Mutations at a nanobody interface with a Halobacillus DUF3221 protein

The target is a DUF3221 domain-containing protein from Halobacillus, possibly a single domain of it: MKRALFFFLMILIFTACHPGQGEGGLLSKKQVLTIKPDADYIEMKDGAVYTHGVDWIEEKDYTKGERVGIVEEGMANHLPVGAELYTTKEPSGVLIAEYSGDTKRYLVAMGE

The starting binder is a nanobody: QVQLVESGGGLVQAGGSLRLSCAASGSISRLAGFGWYRQAPGKQRDFLAVIPIGLPPEYADSVKGRFTISRDNAKNTAYLQMNSLKVEDTAVYYCAAQKYTINPFDYWGQGTQVTVSS

Structure prediction before any mutation:
């Protein structure tokens, strides 16, 4: 895996030590839905949650990186099963989802 | 509530530098992100830079290599170092912050004027 993906894994480890505290750690699906009940999300197998609709990730270009997963039943609430999930080549907290030629950008949910 | 106060704006000649500061205050825990935007007269507010907690900073292509965002988490303060300024950089510069990376920016400063003369 690329260094950007390794960087994300290190962040995930930190969040696993402080579930629910929100001190810059990863937010759980429960926390995300408490903050934004209509969130468009992906929950990855390691527990990291990503959301669509963050304005600043839509305002720059990203280069599609390596595929890191495929949406399975229960992983997402808006993406269909079978959607492909990619990192970016640039260091970021972003996943690029692809389905039927369309793309959507998801940002890792972080906060207090 | 969180209040954001920008400082460091002013008049500068083209090719010069300025450093903007954004101090966050109020009853808050550590913010998940800081961003900088600008708005020139008659134009929409443009994204410039963001520094999310625990992640690398990201920049608009128009300012890459000239502008650098940073943050001091102990002071709840963000900075924008602006080098090689151009007349086209003339605008009101706004600091923004978010409590979580799942929403648009929640808090906005009043703005600070940057004027770049030729």
């Amino acid at each position: 895996m690329k260094r950007a993906l390794f960087f994300f894994l290190m962040i995930l480890i930190f969040t696993a030590c402080h579930p629910g505290q929100g001190e810059g750690g990863l937010l759980s699906k429960k926390q995300v839905l408490t903050i934004k009940p209509d969130a468009d999300y992906i929950e990855m197998k390691d527990g990291a949650v990503y959301t669509h609709g963050v304005d600043w990730i839509e305002e720059k270009d990203y280069t599609k990186g390596e595929r890191v997963g495929i949406v399975e039943e229960g992983m997402a609430n808006h993406l269909p099963v079978g959607a492909e999930l990619y990192t970016t080549k640039e260091p970021s907290g972003v996943l690029i989802a692809e389905y039927s030629g369309d793309t959507k950008r998801y940002l890792v949910a972080m906060g207090e | 509530q969180v209040q954001l106060v920008e400082s460091g704006g002013g008049l500068v000649q083209a090719g010069g530098s300025l450093r903007l500061s954004c101090a966050a205050s109020g009853s808050i825990s550590r913010l998940a992100g800081f961003g900088w935007y600008r708005q020139a007269p008659g134009k929409q507010r443009d994204f410039l830079a963001v520094i999310p907690i625990g992640l690398p900073p990201e920049y608009a292509d128009s300012v890459k290599g000239r502008f650098t965002i940073s943050r001091d988490n102990a002071k709840n303060t963000a900075y924008l170092q602006m080098n090689s300024l151009k007349v086209e950089d003339t605008a009101v510069y706004y600091c923004a912050a978010q409590k979580y990376t799942i929403n648009p920016f929640d808090y906005w400063g009043q703005g600070t004027q940057v004027t770049v003369s030729s």

The site includes a hydrophobic patch (target L27, V32 and I35), a helical stretch carrying D55 and W56, a loop with K60 and Y62, and the terminal segment from L107 to E112. The binder meets it through all three CDR loops and part of its framework. Numbering is sequential along each chain and follows no antibody scheme. All structures and outcomes here are a model's predictions, plausible but untested by experiment.

Variant 1. Binder P to R at position 104, in CDR3, scores below the starting design. Proline lightly touches target D55, whereas arginine only grazes target I35 and forms no salt bridge with the aspartate. The binder shifts, gaining some contacts but losing others with target L27, W56 and P91, which suggests that the long side chain fits poorly.

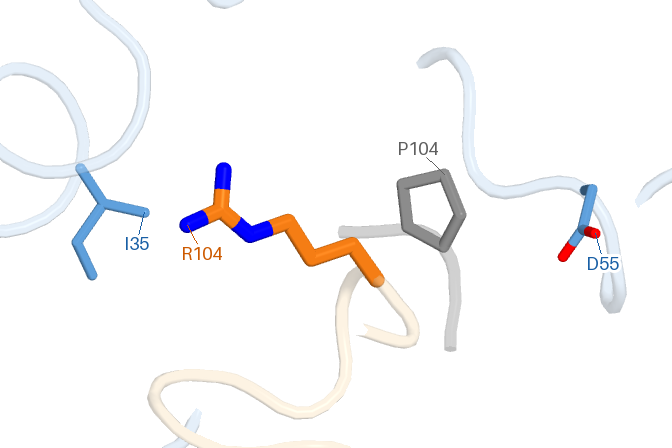
Binder P to R at position 104 near target I35 and D55, with the old side chain in gray, the new one in orange and target residues in blue. Here and below, any dashes link polar atoms that lie close in one sampled model; the description keeps to bonds found in a majority of the models.

Variant 2. Y to F at position 59, in CDR2, leaves the prediction essentially unchanged. Both rings only brush target K60, so the tyrosine hydroxyl appears to contribute little.

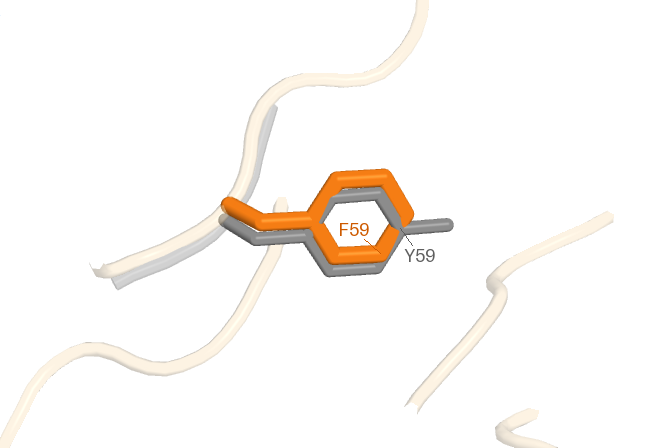
Binder Y to F at position 59, with no target residue close enough to be drawn.

Variant 3. With S to R at position 29 in CDR1 and E to N at position 58 in CDR2, the modelled interface deteriorates. R29 replaces a hydrogen bond to target E112 with a salt bridge. N58 keeps the hydrogen bond to target Y62 and meets W56, but loses the salt bridge to K60 and the packing against Y62. Those losses are a plausible cause, although the mutations are not separated here.

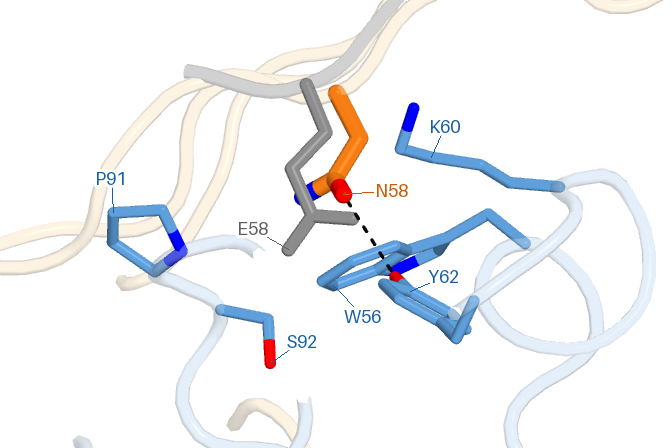
Binder E to N at position 58, with target W56, K60 and Y62.

Variant 4. I to M at position 53, in CDR2, has a neutral predicted effect. Isoleucine hardly reaches target M110, while the longer methionine lies against G24, M110 and G111. The added contact brings no evident benefit.

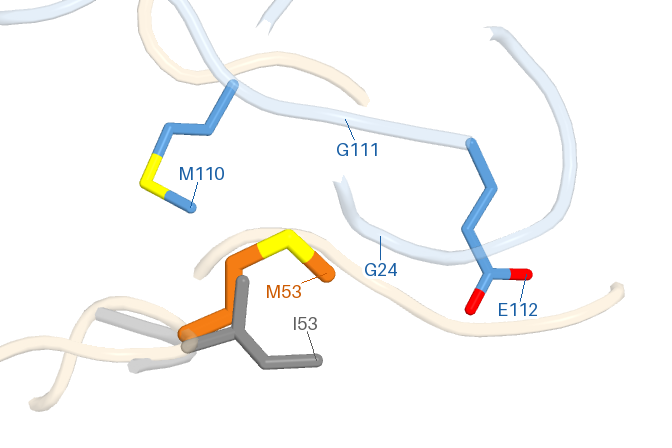
Binder I to M at position 53, with target G24, M110 and G111.

Variant 5. S to Y at position 29 scores level with the starting design. Tyrosine gives up serine's hydrogen bond to target E112, but neighboring binder R30 gains a backbone hydrogen bond to that residue, which may compensate.

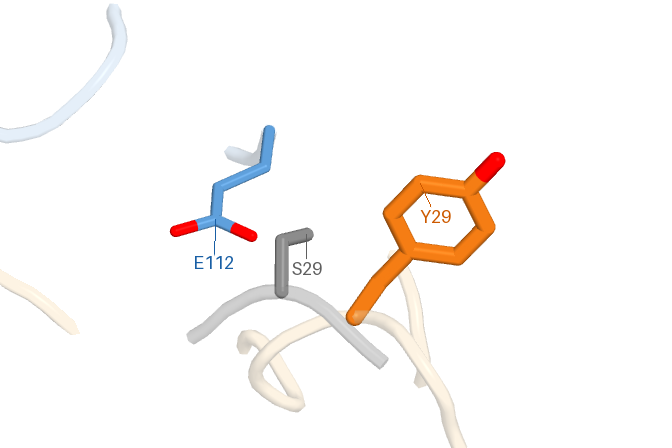
Binder S to Y at position 29, with target E112.

Variant 6. P to A at position 56, in CDR2, makes no appreciable difference to the prediction. The smaller alanine loses most of the contact with target P91. That contact may be dispensable, or offset by new polar links from binder R30 to target E112 and binder Y37 to target E59.

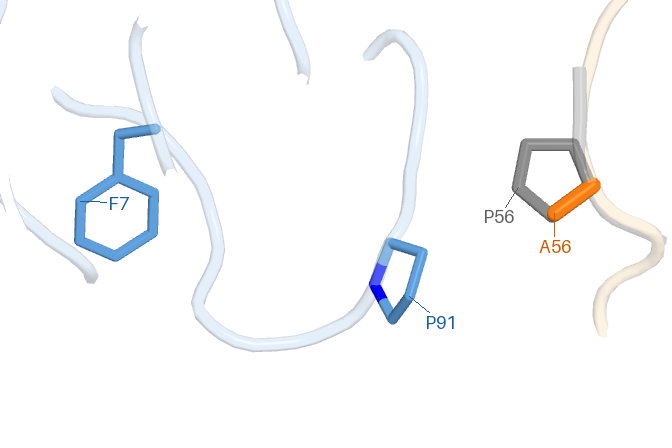
Binder P to A at position 56, with target F7 and P91.

Variant 7. E to D at position 58 is expected to give a weaker binder. Aspartate retains the salt bridge to target K60 and the hydrogen bond to Y62, but no longer rests against Y62. Asparagine lost the same packing, so glutamate's extra methylene seems to matter, and charge alone is insufficient.

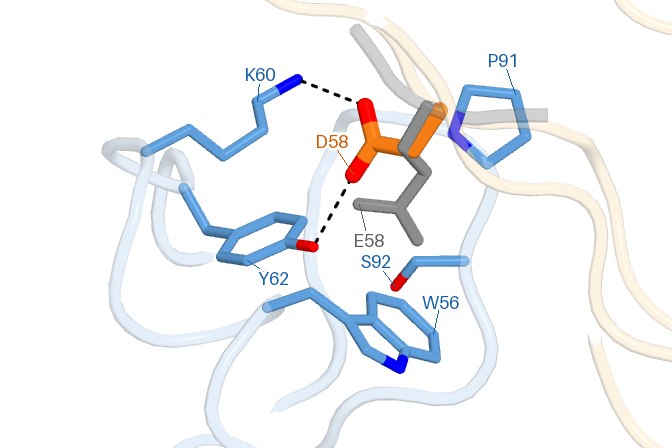
Binder E to D at position 58, with target W56, K60 and Y62.

Variant 8. For P to I at position 52, in CDR2, the predicted effect is positive. Proline sits against target W56, whereas isoleucine makes only light contact with W56 and L107. These contacts do not explain the gain, though a branched hydrophobic residue is compatible with such nonpolar neighbors. This becomes the best design so far, and I52 is carried forward.

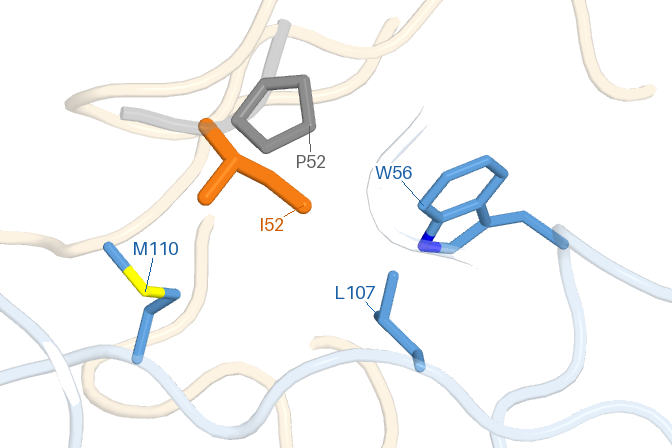
Binder P to I at position 52, with target W56, L107 and M110.

Variant 9. N to K at position 103, in CDR3, scores about the same as the best design so far. Asparagine skims target I35 and K36, while lysine lies more firmly against I35. Framework F47 of the binder loses contact with target E59, and there is no net gain.

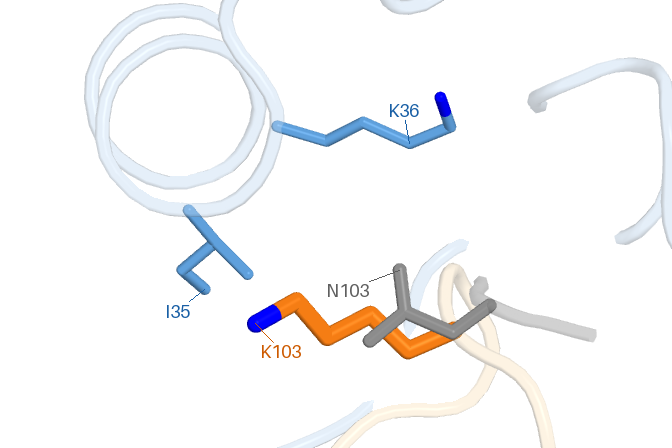
Binder N to K at position 103, with target I35 and K36.

Variant 10. I to V at position 102, in CDR3, leaves the modelled interface about as good as before. Valine reaches the same target residues, V32, I35, T51 and A109, so this largely hydrophobic patch apparently does not need isoleucine's extra carbon. The mutation is not retained at this step.

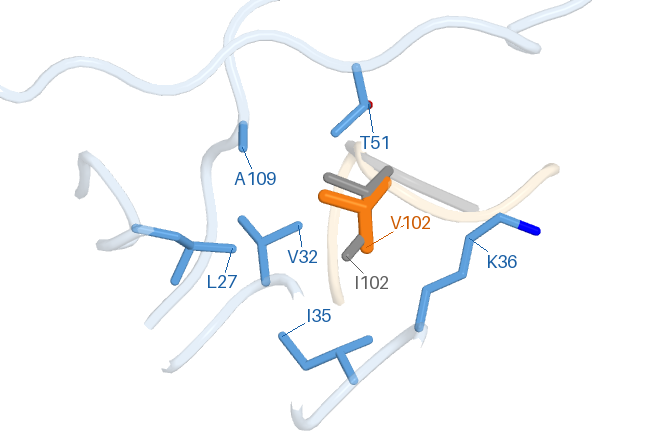
Binder I to V at position 102, with target V32, I35, T51 and A109.

Variant 11. With P to N at position 104, the modelled interface improves. Proline has no stable target contact in the best design so far. Asparagine settles against target D55 and hydrogen-bonds to both its side chain and its backbone. Its amide can donate hydrogen bonds, which proline cannot, and this probably accounts for the gain. N104 joins I52 in the best design so far.

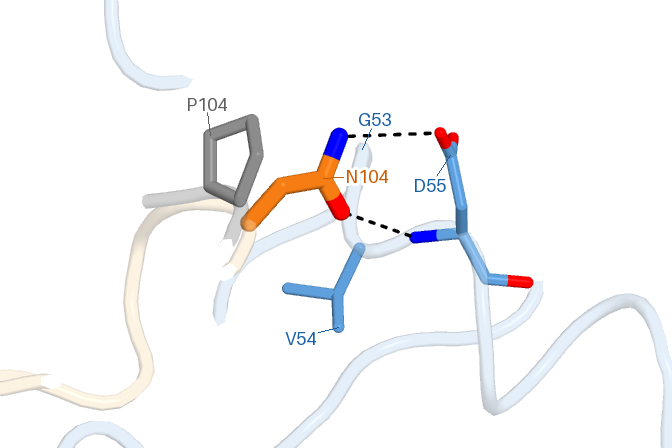
Binder P to N at position 104, with target G53, V54 and D55.

Variant 12. I to V at position 102 together with N to G at position 103 scores above the best design so far. V102 keeps target V32 and I35, trading T51 and A109 for K36. At position 103, faint contacts with target I35, K36 and V54 give way to equally faint ones with T51, G53 and V54. Valine alone was neutral before N104 was present, so glycine's small size and flexibility may help the loop settle, but its effect is not isolated. Both mutations are carried forward.

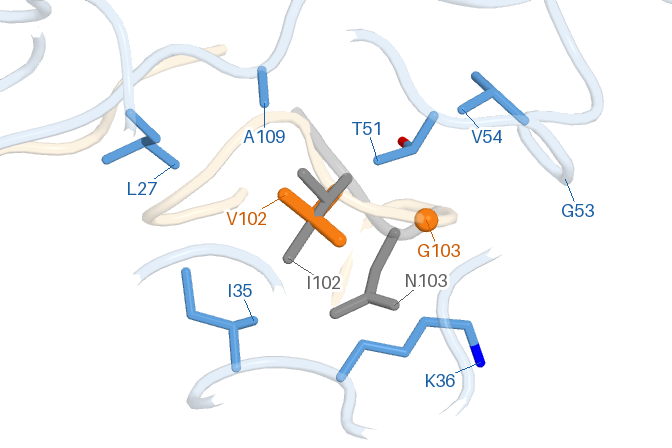
Binder I to V at position 102 and N to G at position 103, with target I35, K36, T51, G53 and V54.

Variant 13. The predicted effect of L to I at position 55 in CDR2, combined with F to L at position 105 in CDR3, is negative. I55 keeps target G93 and adds V108. L105 loses the contact that phenylalanine makes with target W56, and binder E58 no longer nestles against target K60. Losing the aromatic partner of W56 is a likely cause, though neither mutation is tested alone.

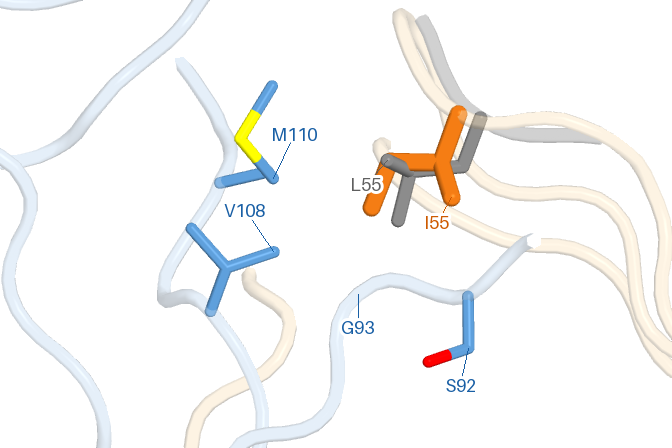
Binder L to I at position 55, with target G93 and V108.

Variant 14. V to I at position 50, in CDR2, scores on a par with the best design so far. Both residues lie against target W56, and the additional carbon finds no new partner. Valine stays.

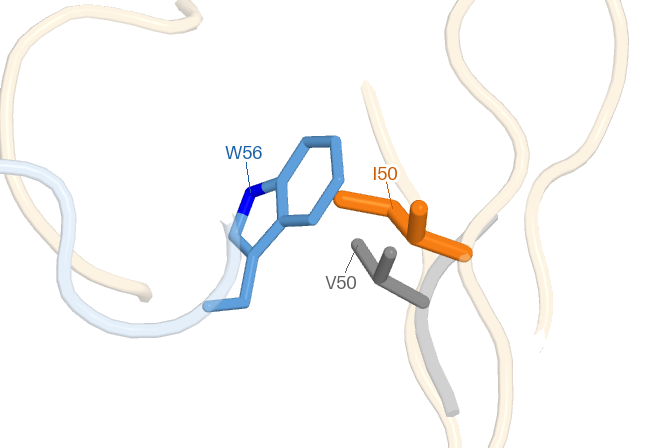
Binder V to I at position 50, with target W56.

Variant 15. G to L at position 103 with N to S at position 104 is expected to make a much weaker binder. Leucine presses against target I35 and K36, away from glycine's neighbors T51, G53 and V54. Serine still hydrogen-bonds to the side chain of target D55 but misses its backbone, and binder Y59 loses a backbone hydrogen bond to target K60. Added bulk and poorer anchoring may both contribute.

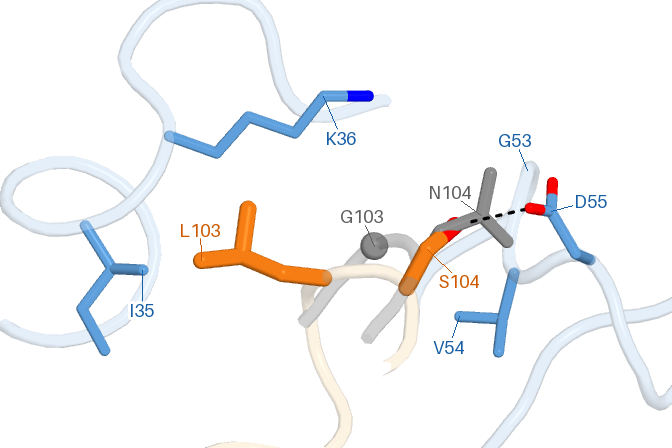
Binder G to L at position 103 and N to S at position 104, with target I35, K36, V54 and D55.

Variant 16. N to T at position 104 scores below the best design so far. Threonine still touches target D55 but forms neither of asparagine's hydrogen bonds. The link from binder Y59 to target K60 also disappears, as does the contact of binder V102 with target V32. A short hydroxyl side chain appears unable to replace the amide.

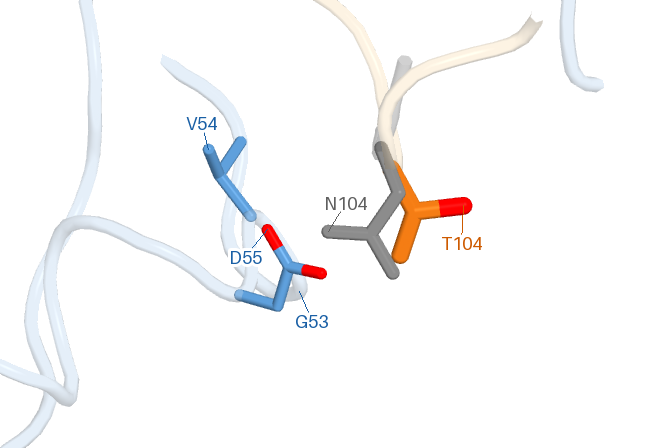
Binder N to T at position 104, with target G53, V54 and D55.

The best design overall is variant 12, which differs from the start by I52, V102, G103 and N104. It scores far above the starting design, and its interface is predicted with confidence.

Final sequence: QVQLVESGGGLVQAGGSLRLSCAASGSISRLAGFGWYRQAPGKQRDFLAVIIIGLPPEYADSVKGRFTISRDNAKNTAYLQMNSLKVEDTAVYYCAAQKYTVGNFDYWGQGTQVTVSS

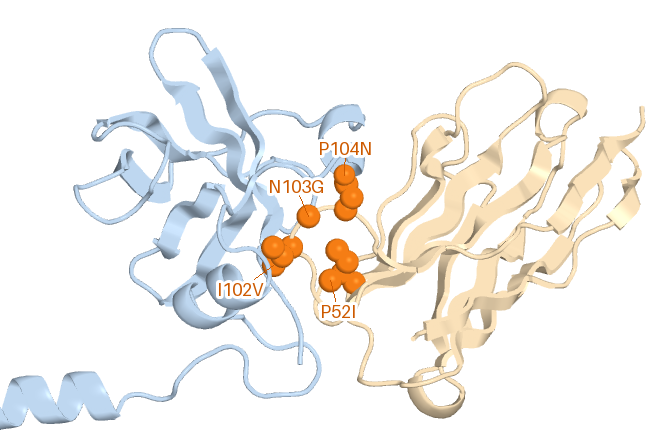
The final complex, with the target in pale blue, the binder in pale orange and the side chains that differ from the start as orange spheres.

The predictions favor a binder whose CDR3 combines hydrophobic contact with well-placed hydrogen bonds. Binder Y100 and a branched aliphatic residue at 102 cover the patch around target L27, V32 and I35, while binder T101 hydrogen-bonds to the backbone of target V108 and M110. Asparagine is preferred at 104, where it engages both the side chain and backbone of target D55, and it is best preceded by the V102 and G103 pair.

Target W56 is surrounded by nonpolar binder residues: F47, valine or isoleucine at 50, and F105. Isoleucine is favored over proline at 52, and in the final model it lies against target L107 and M110. Position 58 calls for glutamate, which has both the charge for target K60 and the length to lie against Y62. Binder positions 29, 53, 56 and 59 tolerate the single substitutions tried, without benefit. The predictions argue against shortening residue 58, placing arginine or threonine at 104, combining L103 with S104, and combining I55 with the loss of the aromatic ring at 105.